User: A methionine on a strand of my target, a lipocalin-like domain-containing protein, lies against all three CDRs of a nanobody.

Target: MKTNMGKVFTTLLCMMMCLSLYAQGFTPDMVVGLWNFSAPNAPYGYQEGTCQIKKTGENLSAVFTISGTEMTVKEIKKESNTYKCNFYVDGTYVSLIFKQEDKKQLVGKANAEGMVIPITFTKIIKAVQAR

Starting nanobody: EVQLVESGGGLVQPGRSLTLSCAASGFTSNNYLMGWYRQAPGKQRELVAAIFNENINYADSVKGRFTISRDNAKNSIYLQMNSLRPEDTALYYCALKIFDRSDPGHKATDYWGQGTQVTVSS

Predicted structure:
């Protein structure tokens, strides 16, 4: 009895939350997902990798992966159509600004200790129900 | 052993010029950034100019007055400082950051010179 009532309540709550978001004009953030990045002007060894962007509650975060090493970005701030974050790459502080260019591309710039490095992201076709 | 040898500092009058030099040695990587930082009394160290390959960046306060250049044969960088102002008075440091992901730990290693004093005073 308690389990069935919990399922019904949870389902209704999820539906109500979705309807409330549509009523407020909220849409899912299209930057969420798995991306390949390319930065050909970066130092050798940092010119390509992946970036997984996630949304947990109201927080956007990411994990960059370069040659099997992960760099965590705890918070990405959205300001209008621009996304901003700061994180460390192998001990170097990086400031990153990017925006959605189209459905499958993000474009931006990384600033690392005076190096201004153009960076592009290309959406990876993800498998359904990744485990 | 990595060494950074700075020179060229001194006392000059406002509006005059100085050239700082930094020679780097003791490393074999070609994957490095070099630059100049400065620290005035009571302030945090700040970037002045940096060079990596053809990528050059300047602090806003020095754009148009300072020029960074590099001599690859000598692993040396230079800072031409024109139109010097009293607010340019600081200890100027040469910095080297080596990016070598072939090393264990995958960390960039920072090296700093001892600094050369620039004093701009009438």
């Amino acid at each position: 009895m308690k389990t069935n009532m919990g399922k019904v309540f949870t389902t209704l709550l999820c539906m109500m939350m979705c309807l409330s978001l549509y009523a407020q004009g909220f849409t899912p953030d299209m930057v969420v997902g798995l991306w390949n990045f390319s930065a050909p002007n970066a130092p050798y060894g940092y010119q390509e990798g992946t970036c997984q962007i996630k949304k947990t509650g109201e927080n956007l975060s990411a994990v960059f992966t370069i040659s099997g090493t992960e760099m965590t970005v705890k918070e990405i701030k959205k300001e209008s159509n621009t996304y901003k974050c700061n994180f460390y790459v192998d001990g170097t502080y990086v400031s990153l600004i990017f925006k959605q260019e189209d459905k499958k591309q993000l474009v931006g710039k990384a600033n690392a200790e005076g190096m201004v490095i153009p960076i592009t992201f290309t959406k990876i076709i993800k498998a359904v129900q990744a485990r | 052993e990595v060494q950074l040898v700075e020179s060229g500092g001194g006392l000059v009058q406002p509006g005059r010029s100085l050239t700082l030099s930094c020679a780097a040695s003791g490393f074999t990587s070609n994957n490095y950034l070099m630059g100049w930082y400065r620290q005035a009394p009571g302030k945090q160290r700040e970037l002045v100019a940096a060079i990596f390959n053809e990528n050059i960046n300047y602090a806003d306060s020095v754009k148009g007055r300072f020029t960074i250049s590099r001599d690859n044969a000598k692993n040396s960088i230079y800072l031409q400082m024109n139109s010097l102002r009293p607010e340019d008075t600081a200890l100027y440091y040469c910095a080297l950051k080596i990016f070598d992901r072939s090393d264990p730990g995958h960390k960039a290693t920072d090296y700093w010179g001892q600094g050369t004093q620039v004093t701009v005073s009438s």

How does it sit?

Expert: Target Met115 meets binder Leu33, Phe52 and Phe99, numbered sequentially along each chain. All structures and binding effects here are computed, not measured. Each design modifies the parent sequence, the best so far.

User: What do the binder mutations p.Asn55Gln and p.Lys107Arg do?

Expert: In CDR2, Asn55 hydrogen-bonds to the target's Val116 backbone; in CDR3, Lys107 grazes target Asp90. Predicted affinity increases, and both mutations carry forward. Gln55 keeps the bond, Arg107 brushes target Tyr46 and Asp90, and binder Lys97 loses its packing against target Thr92. These contacts leave the gain unexplained.

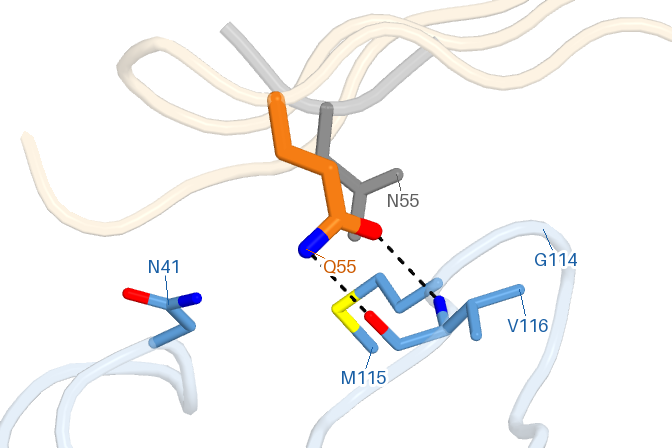
The p.Asn55Gln site near target Val116, with the old side chain gray, the new orange and target residues blue. Only one of the repeated predictions is pictured each time, with dashes for its possible hydrogen bonds; the text counts only contacts that most of the models share.

User: And p.Leu33Ile, in CDR1?

Expert: Leu33 rests against target Met115. The design ranks about level, so the parent sequence stays. Isoleucine makes the same contact, suggesting either aliphatic shape fits.

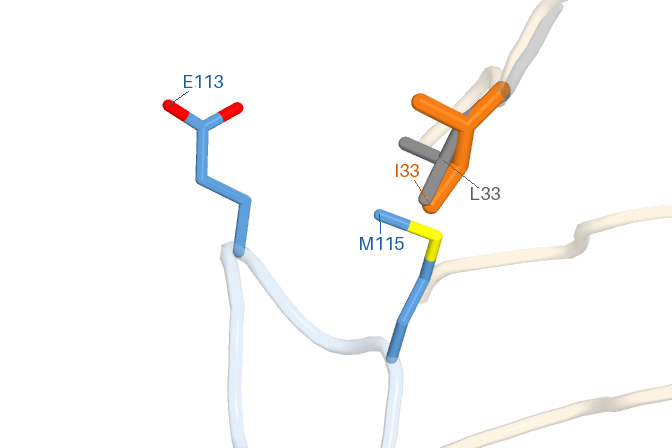
The p.Leu33Ile site with target Glu113 and Met115.

User: What about p.Ala108Tyr, in CDR3?

Expert: Ala108 lightly touches target Asp90 and Thr92. The design underperforms in silico and is dropped. It has no reliable pose, though a ring may be too bulky here.

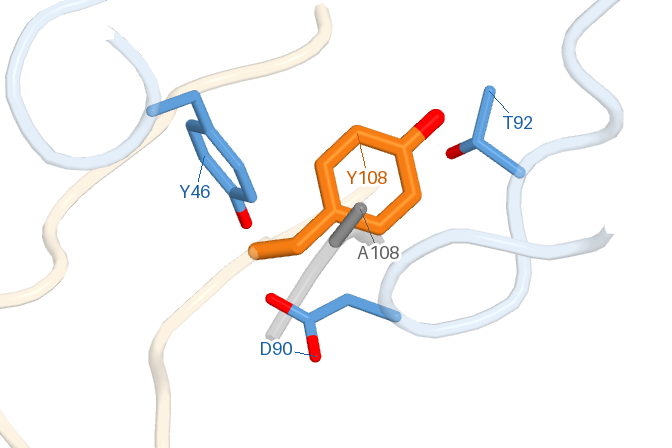
Binder p.Ala108Tyr beside target Tyr46, Asp90 and Thr92.

User: How about p.Leu33Tyr with p.Arg101Glu?

Expert: Leu33 contacts target Met115, while Arg101 in CDR3 lies along target Tyr44 and Gly45. The calculation strongly disfavors the pair, which is discarded. Its placement is uncertain. Tyrosine might crowd the methionine, or glutamate might suit this partly acidic site poorly.

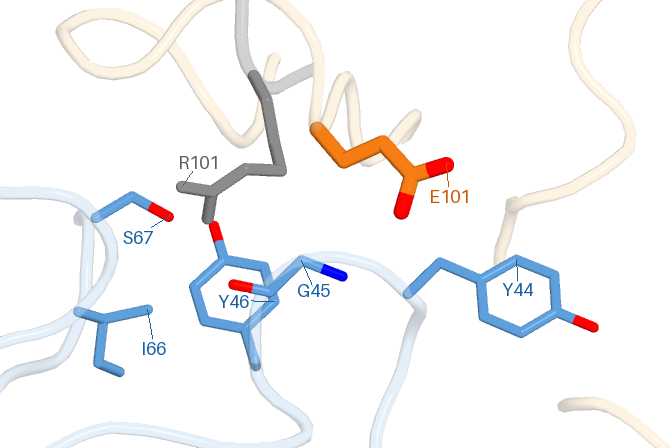
Binder p.Arg101Glu with target Tyr44, Gly45 and Tyr46.

User: And p.Lys97Asn with p.Arg107Thr?

Expert: Both CDR3 residues make glancing contacts, Lys97 with target Thr92 and Glu113, Arg107 with target Tyr46 and Asp90. Predicted affinity decreases sharply, and neither mutation stays. No dependable structure emerges, but removing positive charges near target carboxylates is a plausible cost.

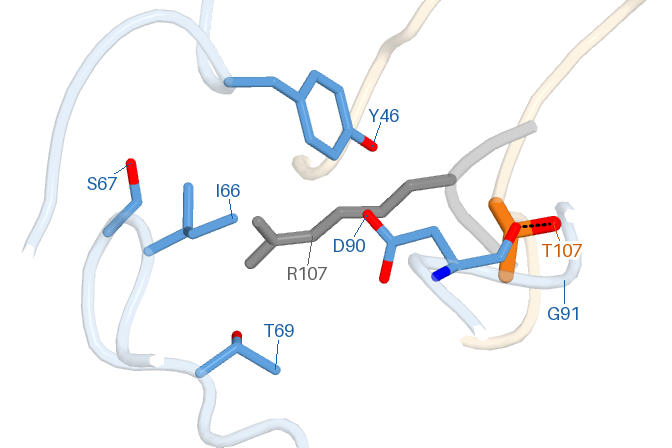
The p.Arg107Thr site near target Tyr46 and Asp90.

User: What happens with p.Asn31Pro and p.Phe52Tyr?

Expert: Asn31 in CDR1 touches target Tyr44 and hydrogen-bonds to its backbone; Phe52 in CDR2 sits against target Ala42, Pro43 and Met115. This design ranks far lower and is set aside, its pose unresolved. Proline cannot donate a hydrogen bond, and tyrosine brings a hydroxyl into a nonpolar contact, so either could be responsible.

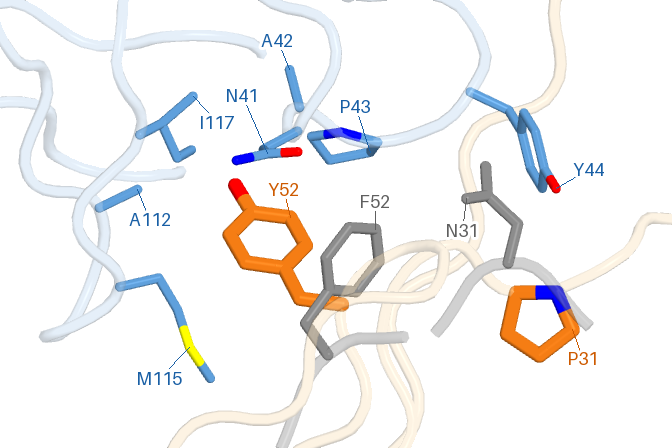
Binder p.Phe52Tyr and p.Asn31Pro with target Pro43, Tyr44 and Met115.

User: And p.Arg101Tyr with p.Arg107Pro?

Expert: Arg101 lies on target Tyr44 and Gly45, and Arg107 skims target Tyr46 and Asp90. The combination is predicted to be very damaging, so the parent sequence stands. The contacts cannot be modelled reliably. Proline may distort CDR3, but this design cannot separate the mutations.

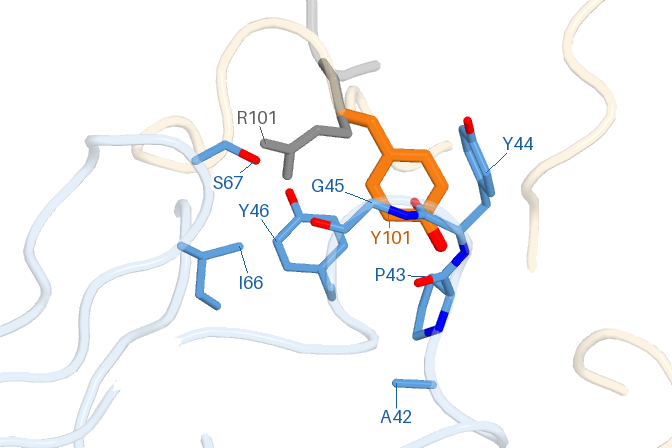
The p.Arg101Tyr variant laid onto the earlier design's pose, near target Tyr44 and Gly45.

User: What about p.Leu33Ile with p.Arg101Tyr?

Expert: Leu33 meets target Met115, and Arg101 target Tyr44 and Gly45. The design outperforms the parent sequence in silico and replaces it. Ile33 touches target Gly114 as well as Met115, and Tyr101 keeps arginine's partners, though binder Tyr37 loses a hydrogen bond to target Glu113. Since isoleucine alone changes little, tyrosine probably helps, at least alongside it, perhaps by laying its ring over the glycine. That casts suspicion on proline in the previous design.

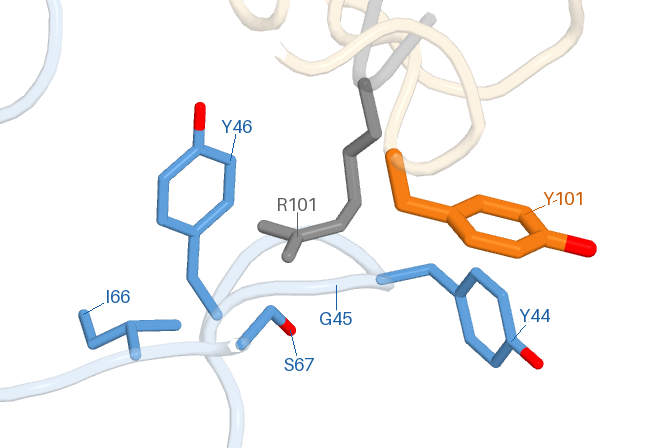
Binder p.Arg101Tyr beside target Tyr44, Gly45 and Tyr46.

User: And the reversion p.Gln55Asn?

Expert: Gln55 both presses against target Val116 and hydrogen-bonds to its backbone. Predicted affinity decreases steeply, so glutamine stays. The variant has no trustworthy pose, but glutamine's extra methylene may give the amide a more comfortable reach to the strand.

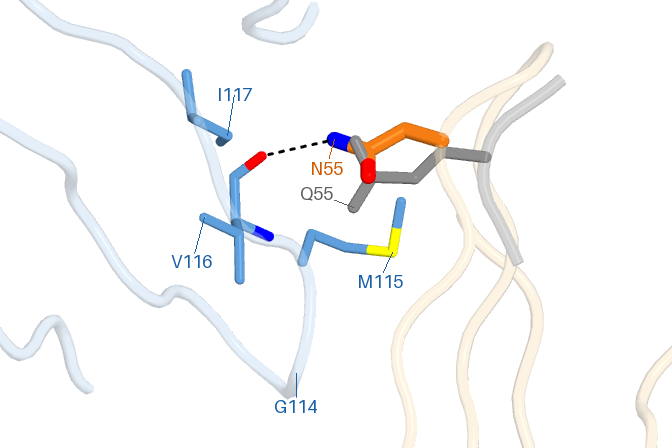
The p.Gln55Asn site with target Met115 and Val116.

User: What does p.Pro104Tyr do?

Expert: Pro104, in CDR3, has no consistent target contact. The mutation is predicted to be advantageous and is kept. Tyr104 has no steady partner either, but binder His106 now nestles against target Tyr46 and Ile66, hydrogen-bonding to the latter's backbone. Binder Arg107 loses its packing and salt bridge with target Asp90. Replacing proline plausibly lets the loop rearrange.

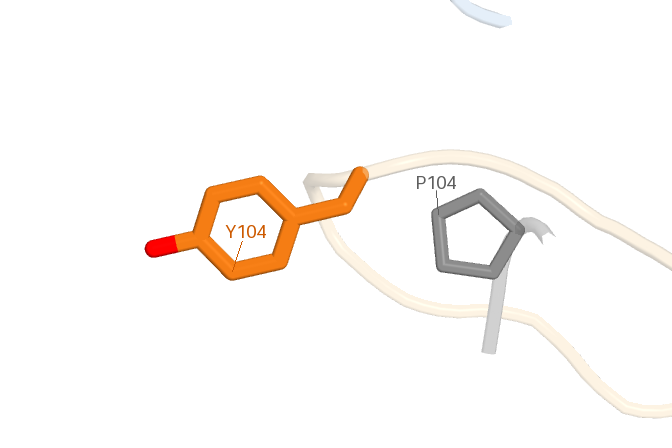
The p.Pro104Tyr site, with the old binder laid onto the new pose and no target residue close enough to draw.

User: How about p.Asn57Asp with p.Phe99Met?

Expert: Asn57 in CDR2 touches target Gly114 and hydrogen-bonds to its backbone; Phe99 in CDR3 spans target Pro43, Tyr46 and Met115. The pair is heavily disfavored by the calculation and dropped, with no credible pose. Methionine may fill the ring's space poorly, or aspartate may fail to replace the amide's hydrogen bond.

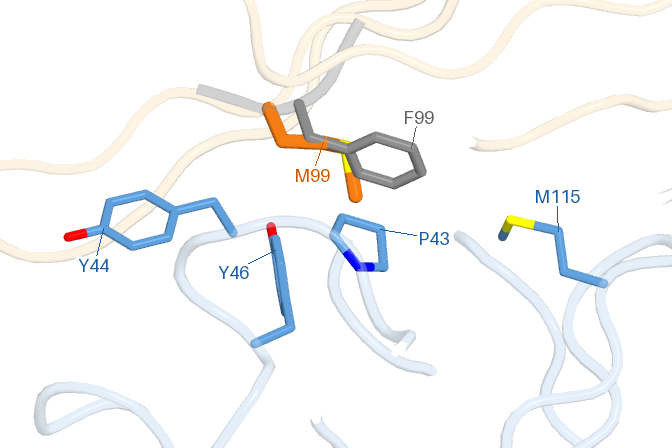
Binder p.Phe99Met among target Pro43, Tyr46 and Met115.

User: And p.Gln55Leu with p.Tyr101Arg?

Expert: Gln55 bonds to the target's Val116 backbone, and Tyr101 covers target Tyr44 and Gly45. The design underperforms badly in silico and is not kept. Its geometry is uncertain; losing the amide, the ring or both could explain the result.

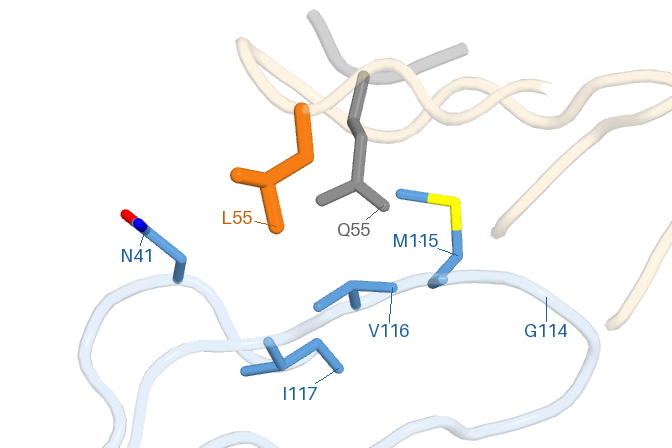
The p.Gln55Leu site near target Val116 and Ile117.

User: What about p.Gln55Asn with p.Tyr101Arg?

Expert: The same contacts, with target Val116, Tyr44 and Gly45, are involved. This pair ranks far lower, leaving the parent sequence unchanged, and yields no reliable pose. Asparagine alone already carries a large predicted cost, so this says little about arginine.

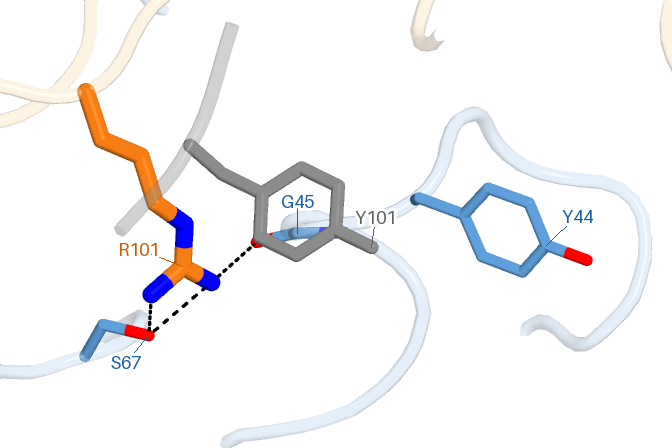
Binder p.Tyr101Arg with target Tyr44, Gly45 and Ser67.

User: And p.Ile33His?

Expert: Ile33 rests on target Gly114 and Met115. The mutation is predicted to be highly damaging, so isoleucine remains. His33 touches target Glu113 and Met115 and hydrogen-bonds to the Glu113 backbone, but loses Gly114. A new polar bond apparently cannot make up for the aliphatic fit.

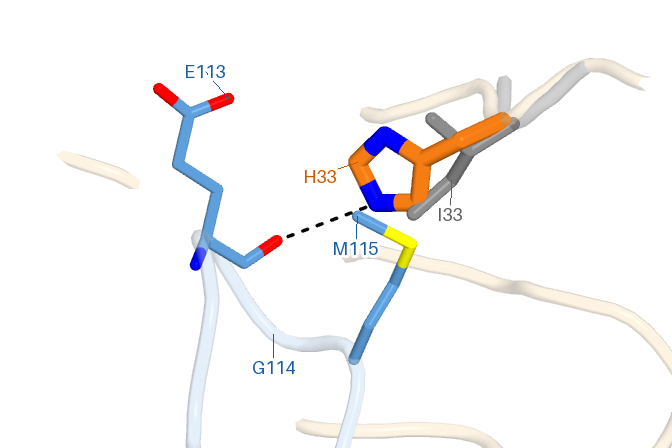
The p.Ile33His site beside target Glu113, Gly114 and Met115.

User: What do p.Asn53Lys and p.Gly105Tyr do?

Expert: Neither Asn53 in CDR2 nor Gly105 in CDR3 contacts the target consistently. The calculation favors the design, which becomes the parent sequence. Lys53 hydrogen-bonds to the target's Ala42 backbone, and Tyr105 grazes target Ser67. Lysine's reach may help, but neither mutation is isolated.

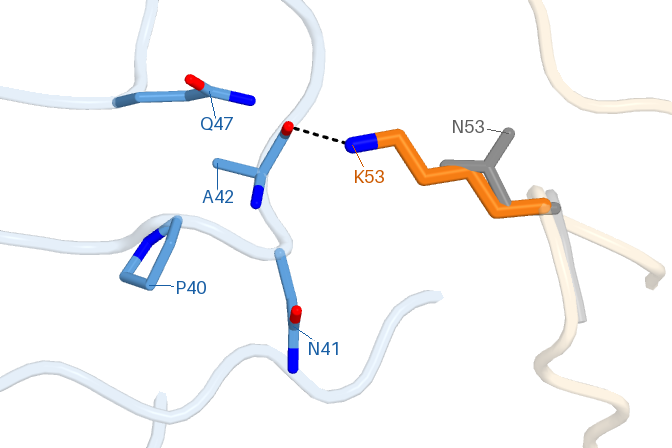
Binder p.Asn53Lys near target Asn41 and Ala42.

User: And p.Arg107Lys?

Expert: Arg107 hydrogen-bonds through its backbone to target Tyr46 and Asp90. The swap is predicted to be tolerated, with no clear gain, so arginine stays. Lys107 keeps those bonds, which probably explains the tie.

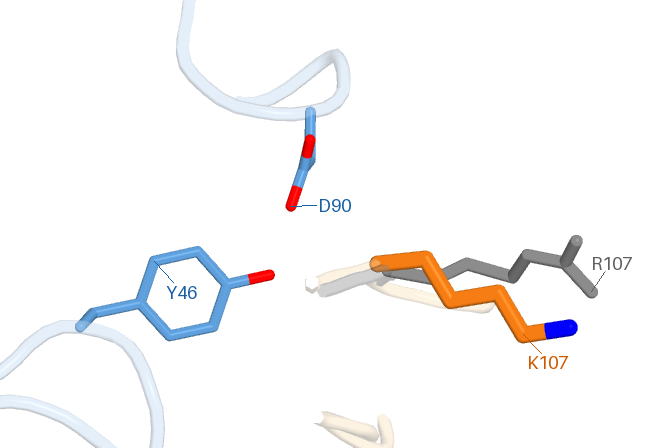
The p.Arg107Lys site with target Tyr46 and Asp90.

User: Which design ranks highest overall?

Expert: The one carrying p.Leu33Ile, p.Asn53Lys, p.Asn55Gln, p.Arg101Tyr, p.Pro104Tyr, p.Gly105Tyr and p.Lys107Arg. It far outperforms the start in silico, with a confidently predicted interface.

Sequence: EVQLVESGGGLVQPGRSLTLSCAASGFTSNNYIMGWYRQAPGKQRELVAAIFKEQINYADSVKGRFTISRDNAKNSIYLQMNSLRPEDTALYYCALKIFDYSDYYHRATDYWGQGTQVTVSS

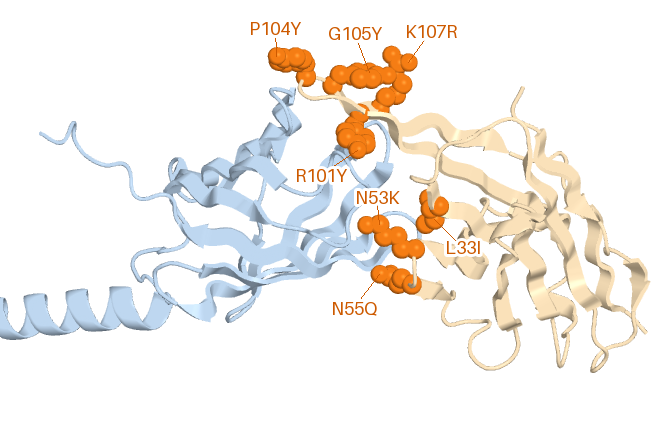
The whole final complex, target pale blue and binder pale orange, with side chains that differ from the start as orange spheres.

User: What does this target want from a binder?

Expert: The predictions favor a nonpolar center around target Pro43 and Met115, with an aliphatic residue at binder position 33 and phenylalanines at 52 and 99. Nearby, binder Tyr101 covers target Tyr44 and Gly45.

Around this center, they favor hydrogen bonds to the target's backbone, from binder Asn31, Lys53, Gln55, Asn57 and His106, with the clearest evidence for glutamine. With tyrosine replacing proline at binder position 104, His106 also reaches target Tyr46, Ile66, Thr69 and Met71 in the final model. Basic residues at binder positions 97 and 107 appear to suit the area around target Glu113 and Asp90.

In the binder, the predictions disfavor histidine at 33, asparagine at 55 and tyrosine at 108. Proline at 31 or 107, acids at 57 or 101, and replacing either central phenylalanine also look risky, though that evidence comes only from paired mutations.